The target was a nucleotidyltransferase domain-containing protein from Acidobacteriaceae.

Target sequence: MRLTMLTAEQVRSTLETLSPTEEKVDLAVRTAIEIARPSRVILFGSWPRGEARWDSDLDLAVLVEDEYEAEIPLRRRQLRRKLDEIPMSIDLVFTTESCAKSFLDSINSIYFKILREGKTVYERDVSNQSANSAA

Starting minibinder sequence: NNNPDNGTMTREIKLLREALRKLADPKTPYDEKISIAKRIMDLYAADPGPETDQIAETAKSVYDVSKAEKAAAAQ

Structure prediction before any mutation:
Amino acid sequence: MRLTMLTAEQVRSTLETLSPTEEKVDLAVRTAIEIARPSRVILFGSWPRGEARWDSDLDLAVLVEDEYEAEIPLRRRQLRRKLDEIPMSIDLVFTTESCAKSFLDSINSIYFKILREGKTVYERDVSNQSANSAA
Amino acid sequence: NNNPDNGTMTREIKLLREALRKLADPKTPYDEKISIAKRIMDLYAADPGPETDQIAETAKSVYDVSKAEKAAAAQ
């Protein structure tokens, strides 16, 4: 093995410790649900397609109902702080349902990838929300 | 705003990933490899932890190998 190949192998080994895993992804999704209180959490990109490699990001979309738009800066900051404790690269998209939908006709838009190609891993149950409003 | 806020961990991983890809590219000049590796070592020298120690150790290995390869190529 050449010295240059040993260096490349050392780089790959280091980056593999920071790669997505089922355990880390599950933790990231649970954290997003708890901290952001979203309408939907959607995984997109290579991970949900089963195409993730040692150097892949986790692409995570967090959508809230439009009525919570003003809370996004605070919730996003709180979520990002917790996600930074997980040793992997997470690309976070945090927006409203209507903002994401407004870009559905733009095939180059990240929101097209989220809504047309993504995998919804959490969606709020609005029927239970109505049942609990008497409190 | 469509530009998501990436956290510190994500930004550091992305920058490290790009820098390390340059270090692995045989077309990257030796002086550039040495410079990138030194910056990574300096960046993580004062930030101990399991992941940061591994990053710094990898950068030091690349630095030493690149200097040796540069010296060999100068002959």

All structures, and all judgements of whether a swap helped binding, were computed rather than measured.

Given Asp5Phe/Arg17Gly, the binder was predicted to bind worse. The starting design could not be placed reliably on the target, nor could this variant, so contacts offered no explanation. The starting design remained the parent.

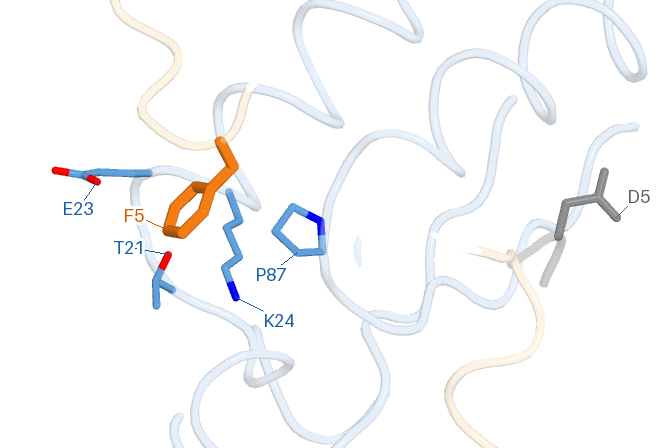
Asp5Phe near target Thr21, Glu23, Lys24 and Pro87, with the old binder overlaid on the new pose (in close-ups, old side chain gray, new orange, target blue). Throughout, dashed lines are the polar contacts of just the one model drawn; the text follows the consensus of the predictions, so the two can differ.

When Lys14Arg/Arg17Pro was introduced, predicted binding declined. The placement was again uncertain, though proline may have disturbed the binder's first helix, where both swaps lay.

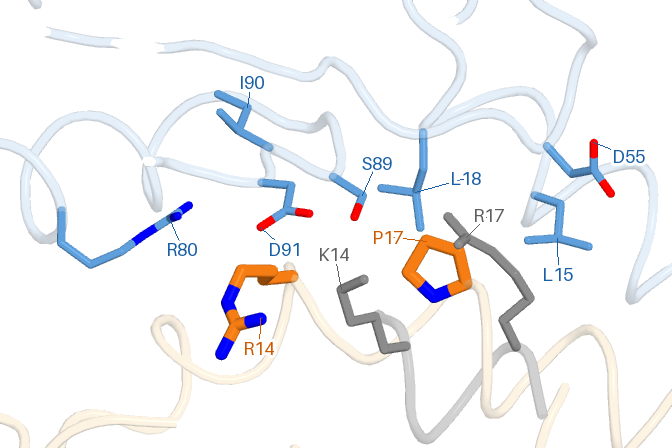
Lys14Arg/Arg17Pro with target Leu15, Leu18, Asp55, Arg80 and Asp91.

In the screen, Asn6Lys was predicted to leave binding about the same. The lysine, in the binder's N-terminal loop, formed a salt bridge with target Asp91, but this brought no clear advantage and was not kept.

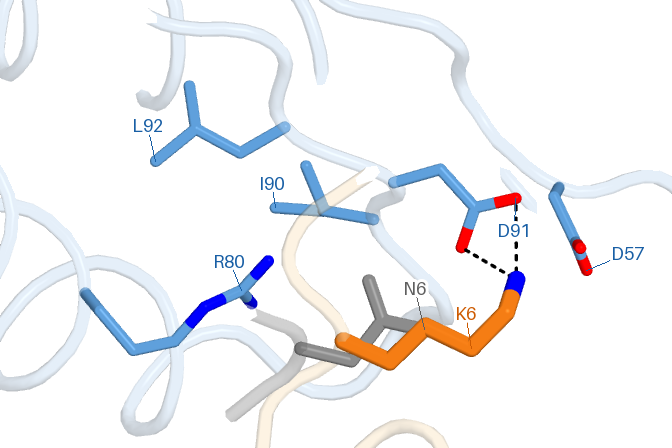
Asn6Lys with target Asp57, Arg80 and Asp91.

As a result of Glu51Leu/Thr52Lys, predicted affinity increased, and this variant became the parent. The binder now had a defined pose, with Leu51 of its third helix against target Leu18, while Lys52 found no lasting partner. Neither swap could be credited alone.

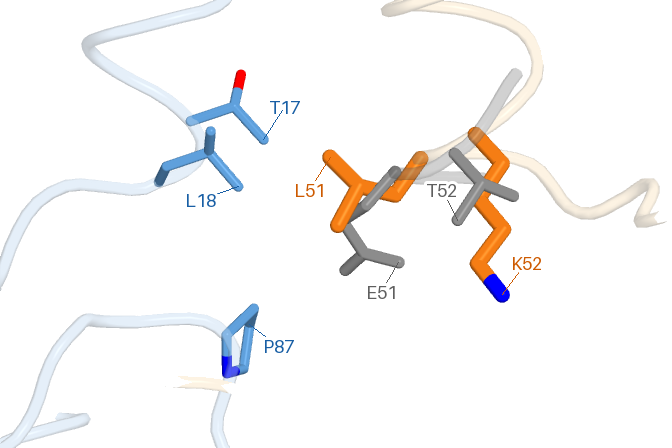
Glu51Leu/Thr52Lys with target Thr17, Leu18 and Pro87.

The predicted consequence of Asn2Gly/Lys14Glu was weaker binding. Binder Asn2 had rested against target Ile110 and Tyr111, whereas glycine offered only a backbone hydrogen bond to Tyr111. Binder Lys14 had formed salt bridges with target Asp57 and Asp91, and Glu14 engaged nothing consistently, plausibly because those acids repelled it.

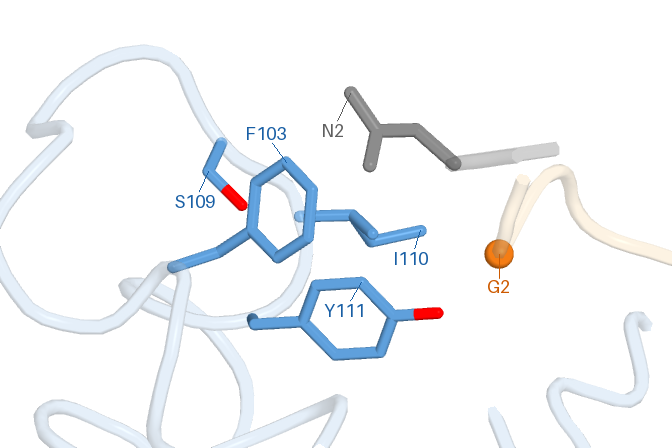
Asn2Gly with target Phe103, Ser109, Ile110 and Tyr111.

With Asp5Ser, the binder was expected to bind much as before, and the parent was retained. Binder Asp5 had made a salt bridge to target Arg76 and backbone hydrogen bonds with Arg80 and Leu92, while serine only grazed Arg80. Those loop contacts were apparently dispensable.

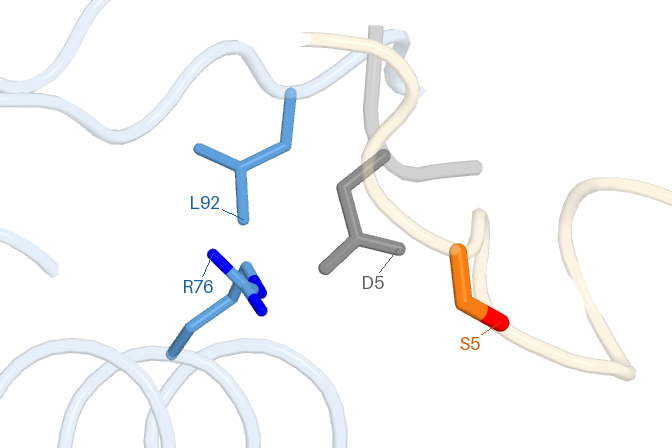
Asp5Ser with target Arg76 and Leu92.

When Leu20Val entered the parent, modelled binding declined. Leucine, in the binder's first helix, had lain against target Val11 and Leu15. Valine touched Val11 and Arg12 but lost Leu15, suggesting that it was too short for this hydrophobic patch.

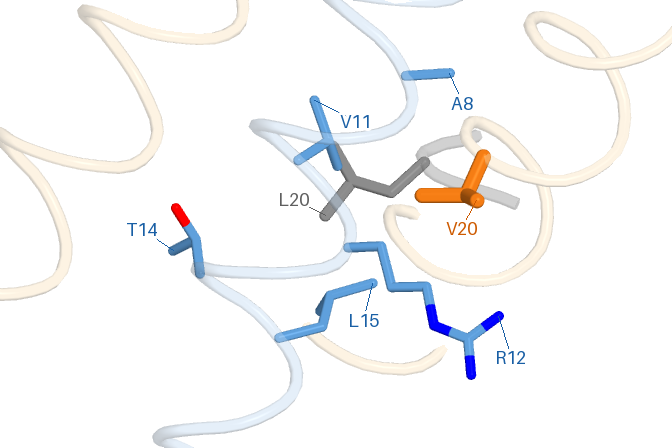
Leu20Val with target Val11, Arg12 and Leu15.

Asn6Leu/Leu51Glu was predicted to weaken binding. Like the asparagine before it, binder Leu6 merely brushed the target near Arg80 and Asp91, while Glu51 still met target Leu18 and added Pro87. The contacts did not explain the decline.

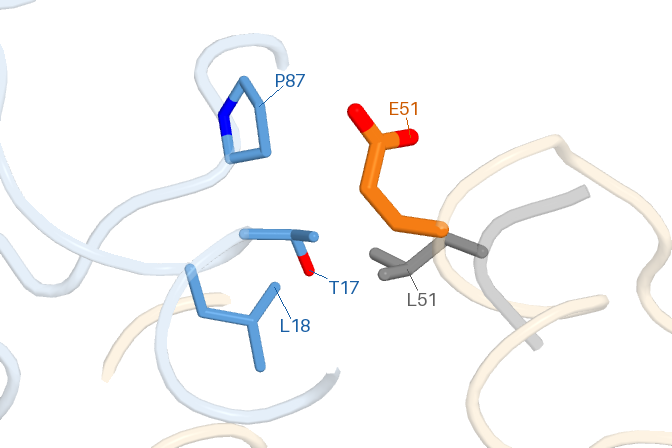
Leu51Glu with target Thr17, Leu18 and Pro87.

As a result of Arg17Ala, computed affinity decreased. Binder Arg17 had lain along target Leu15 and Asp55, hydrogen-bonded to the Asp55 backbone and formed a salt bridge with Asp57. Alanine scarcely reached Leu15, so arginine's length and charge probably both mattered beside this acidic loop.

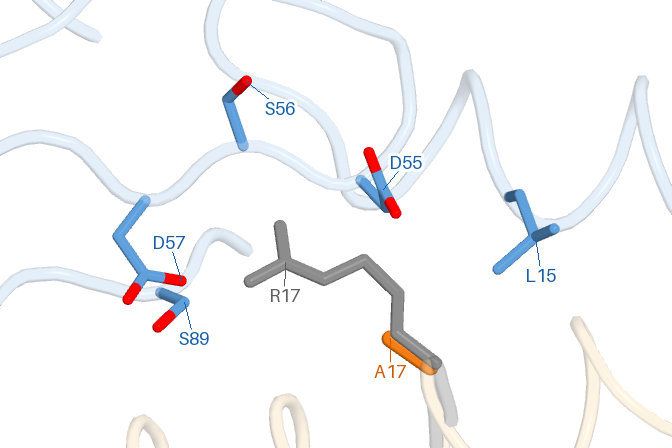
Arg17Ala with target Leu15, Asp55 and Asp57.

For Thr10Ile/Gln54Glu, the predicted consequence was a loss of affinity. Binder Thr10 had nestled against target Ser89 and Ile90, hydrogen-bonding to Arg80 and the Ile90 backbone. Isoleucine, lacking a hydroxyl, only leaned on Arg80. Binder position 54 stayed marginal, near target Thr14 and Thr17, making the lost hydrogen bonds the likelier cause.

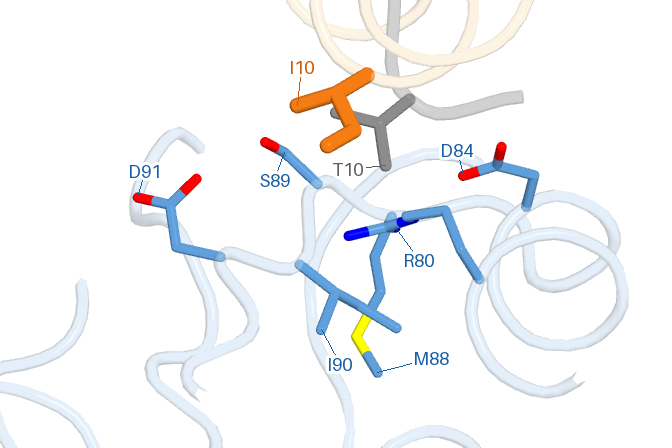
Thr10Ile with target Arg80, Ser89 and Ile90.

Given Asp5Leu/Lys14His, the binder was expected to bind worse. Its Leu5 kept none of the aspartate's contacts, and its largely neutral His14 only skimmed target Asp57 and Ser89. Since serine had been tolerated at position 5, suspicion fell mainly on the loss of the Lys14 salt bridges.

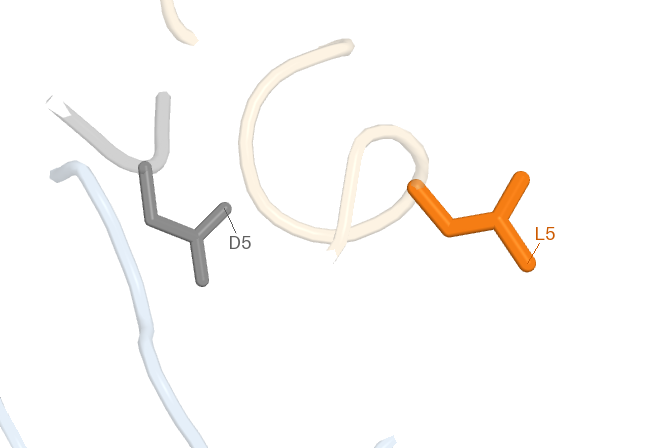
Asp5Leu, with the old binder overlaid on the new pose and no target residue near enough to draw.

When Ile13Thr/Arg21Asn was introduced, predicted binding fell sharply and the pose became unreliable. In the binder's first helix, Ile13 had sat against target Leu18, Pro87, Met88 and Ser89, and Arg21 had paired with target Asp55, albeit near the like-charged Arg53. Losing hydrophobic bulk, charge or both could have been responsible.

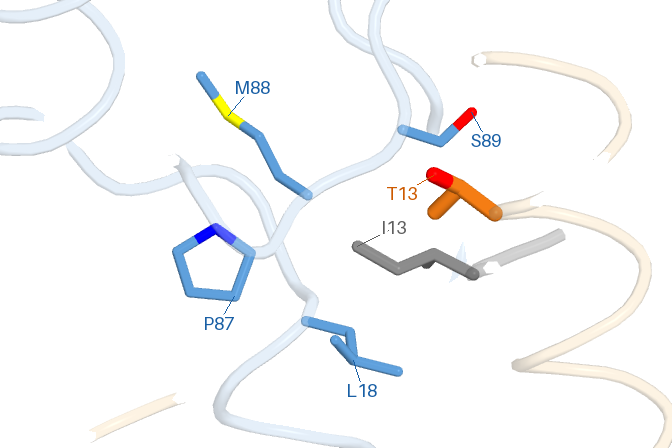
Ile13Thr with target Leu18, Pro87, Met88 and Ser89.

Lys14Phe/Thr58Lys was predicted to weaken binding greatly, leaving no dependable pose. Phenylalanine could not replace the salt bridges of binder Lys14. Thr58, in the binder's third helix, had fitted against target Gln10 and Val11 and hydrogen-bonded to Thr14, in a space perhaps too tight for lysine.

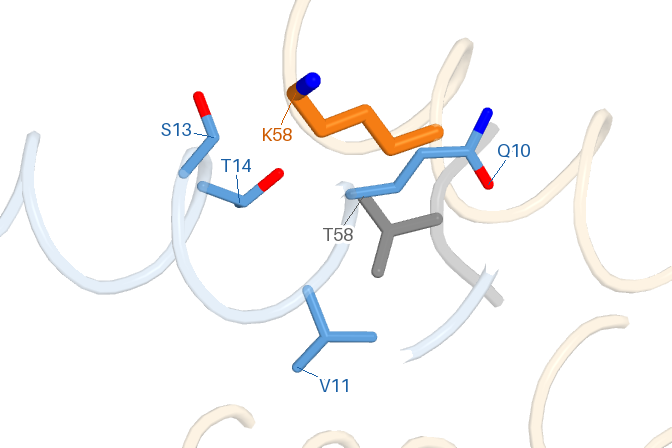
Thr58Lys with target Gln10, Val11, Ser13 and Thr14.

As a result of Asp5Ser/Ala24Thr, predicted affinity increased, and both swaps were carried forward. Binder Ser5 touched target Arg76 without the former salt bridge, Thr24 met target Val11 as alanine had, and binder Gln54 gained contact with target Thr17. Asp5Ser alone had been neutral, which pointed to Thr24 or the combination, though the contacts gave no clear reason.

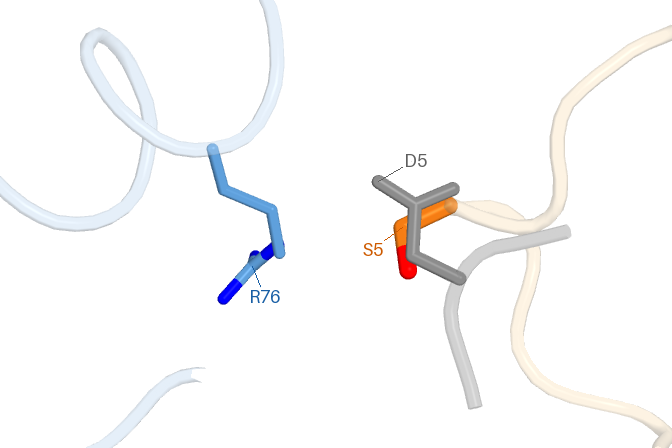
Asp5Ser with target Arg76, the old binder overlaid on the new pose.

The predicted consequence of Ile13Leu/Leu20Lys was a large loss of affinity, and the binder could no longer be placed with confidence. Its Ile13 had contacted target Leu18, Met88 and Ser89, and its Leu20 target Val11 and Leu15. A charge on that hydrophobic patch was probably costly, although the altered branching at position 13 may have contributed.

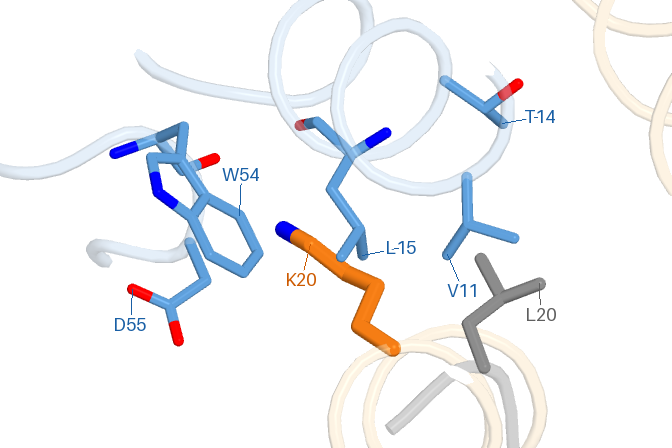
Leu20Lys with target Val11, Thr14, Leu15, Trp54 and Asp55, the variant overlaid on the parent's pose.

With Leu51Glu alone, the binder was predicted to bind far better, and this variant became the parent. Binder Leu51 had contacted target Thr17, Leu18 and Pro87, whereas the restored glutamate lay against target Glu85 in a shifted pose. Binder Leu16 now met target Val11, Thr14 and Leu15, while Thr24 left Val11. Because neighbouring acids hardly attract, the gain probably came from this reseating. The same swap had accompanied a decline when paired with Asn6Leu in an earlier parent, so context apparently mattered.

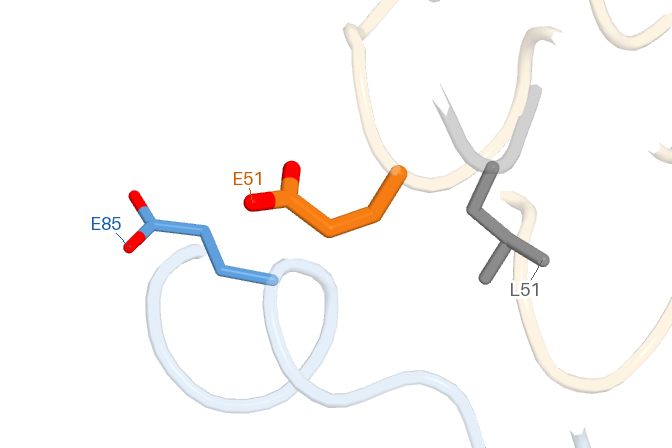
Leu51Glu with target Glu85, the old binder overlaid on the new pose.

When Leu20Phe/Thr58His was introduced, modelled binding declined steeply. Binder Phe20 kept the leucine's contacts with target Ala8, Val11, Arg12 and Leu15 and added Trp54, but His58 lost target Gln10 and the hydrogen bond to Thr14. Binder Leu16 also came away from target Val11 and Thr14, suggesting that the rings wedged the helices apart.

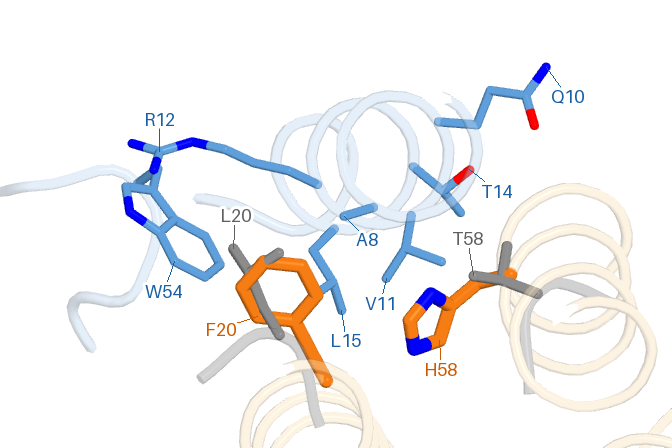
Leu20Phe/Thr58His with target Ala8, Gln10, Val11, Arg12, Thr14, Leu15 and Trp54.

Leu16Asn/Thr58Tyr was predicted to weaken binding severely, and no trustworthy pose emerged. Binder Leu16 and Thr58 had both pressed against target Val11 and Thr14. Asparagine presumably supplied too little hydrophobic surface, or tyrosine too much bulk, but their effects could not be separated.

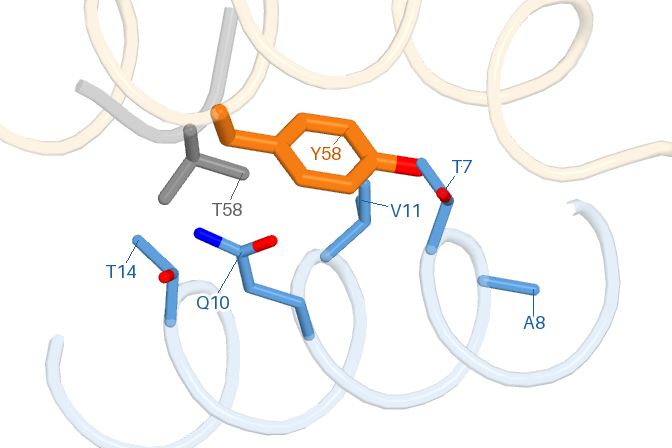
Thr58Tyr with target Thr7, Ala8, Gln10, Val11 and Thr14, the variant overlaid on the parent's pose.

As a result of Ile55Met/Glu57Lys, computed affinity decreased markedly. In the binder's third helix, Ile55 had rested on target Leu18, whereas methionine met Val11 and Thr14 instead, and Lys57 lost the glutamate's faint contact with target Gln10. Binder Leu20 also left target Val11, hinting that the fit had been disturbed more widely.

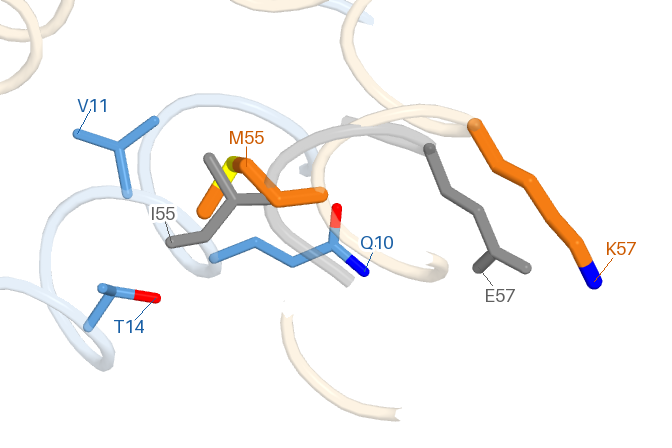
Ile55Met/Glu57Lys with target Gln10, Val11 and Thr14, the old binder overlaid on the new pose.

The best design overall carried Asp5Ser/Ala24Thr/Thr52Lys, with position 51 back at its original glutamate. It was predicted to bind far better than the start, through a confidently modelled interface in which its Lys52 formed a salt bridge with target Asp84.

Final sequence: NNNPSNGTMTREIKLLREALRKLTDPKTPYDEKISIAKRIMDLYAADPGPEKDQIAETAKSVYDVSKAEKAAAAQ

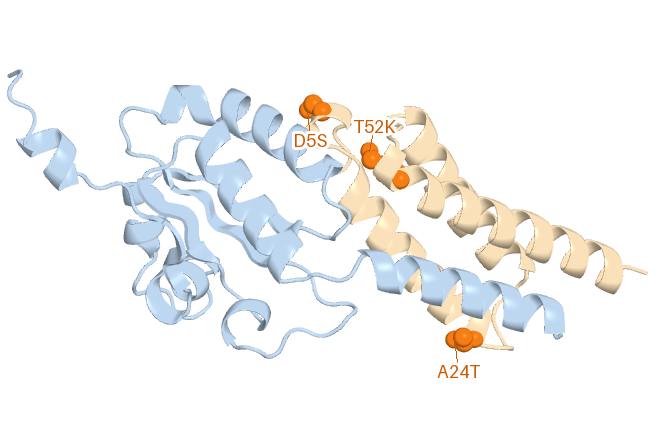
The final complex, with the target pale blue, the binder pale orange and side chains that differ from the start as orange spheres.

Taken together, the predictions favored aliphatic side chains at binder positions 13, 16, 20 and 55, covering Val11, Leu15 and Leu18 of the target's N-terminal helix. They favored positive charges at binder Lys14 and Arg17, facing target Asp57 and Asp91, and compact hydroxyl-bearing residues at binder Thr10 and Thr58, hydrogen-bonding to the target's Ile90 backbone and Thr14. Glutamate was preferred at binder position 51 once Ser5, Thr24 and Lys52 were present, while salt bridges from the binder's N-terminal loop added little.

The clearest single swaps to avoid were those shortening binder Arg17 or Leu20. Paired swaps argued, less directly, against removing the charge at position 14, placing polar residues at the hydrophobic positions, or enlarging position 58.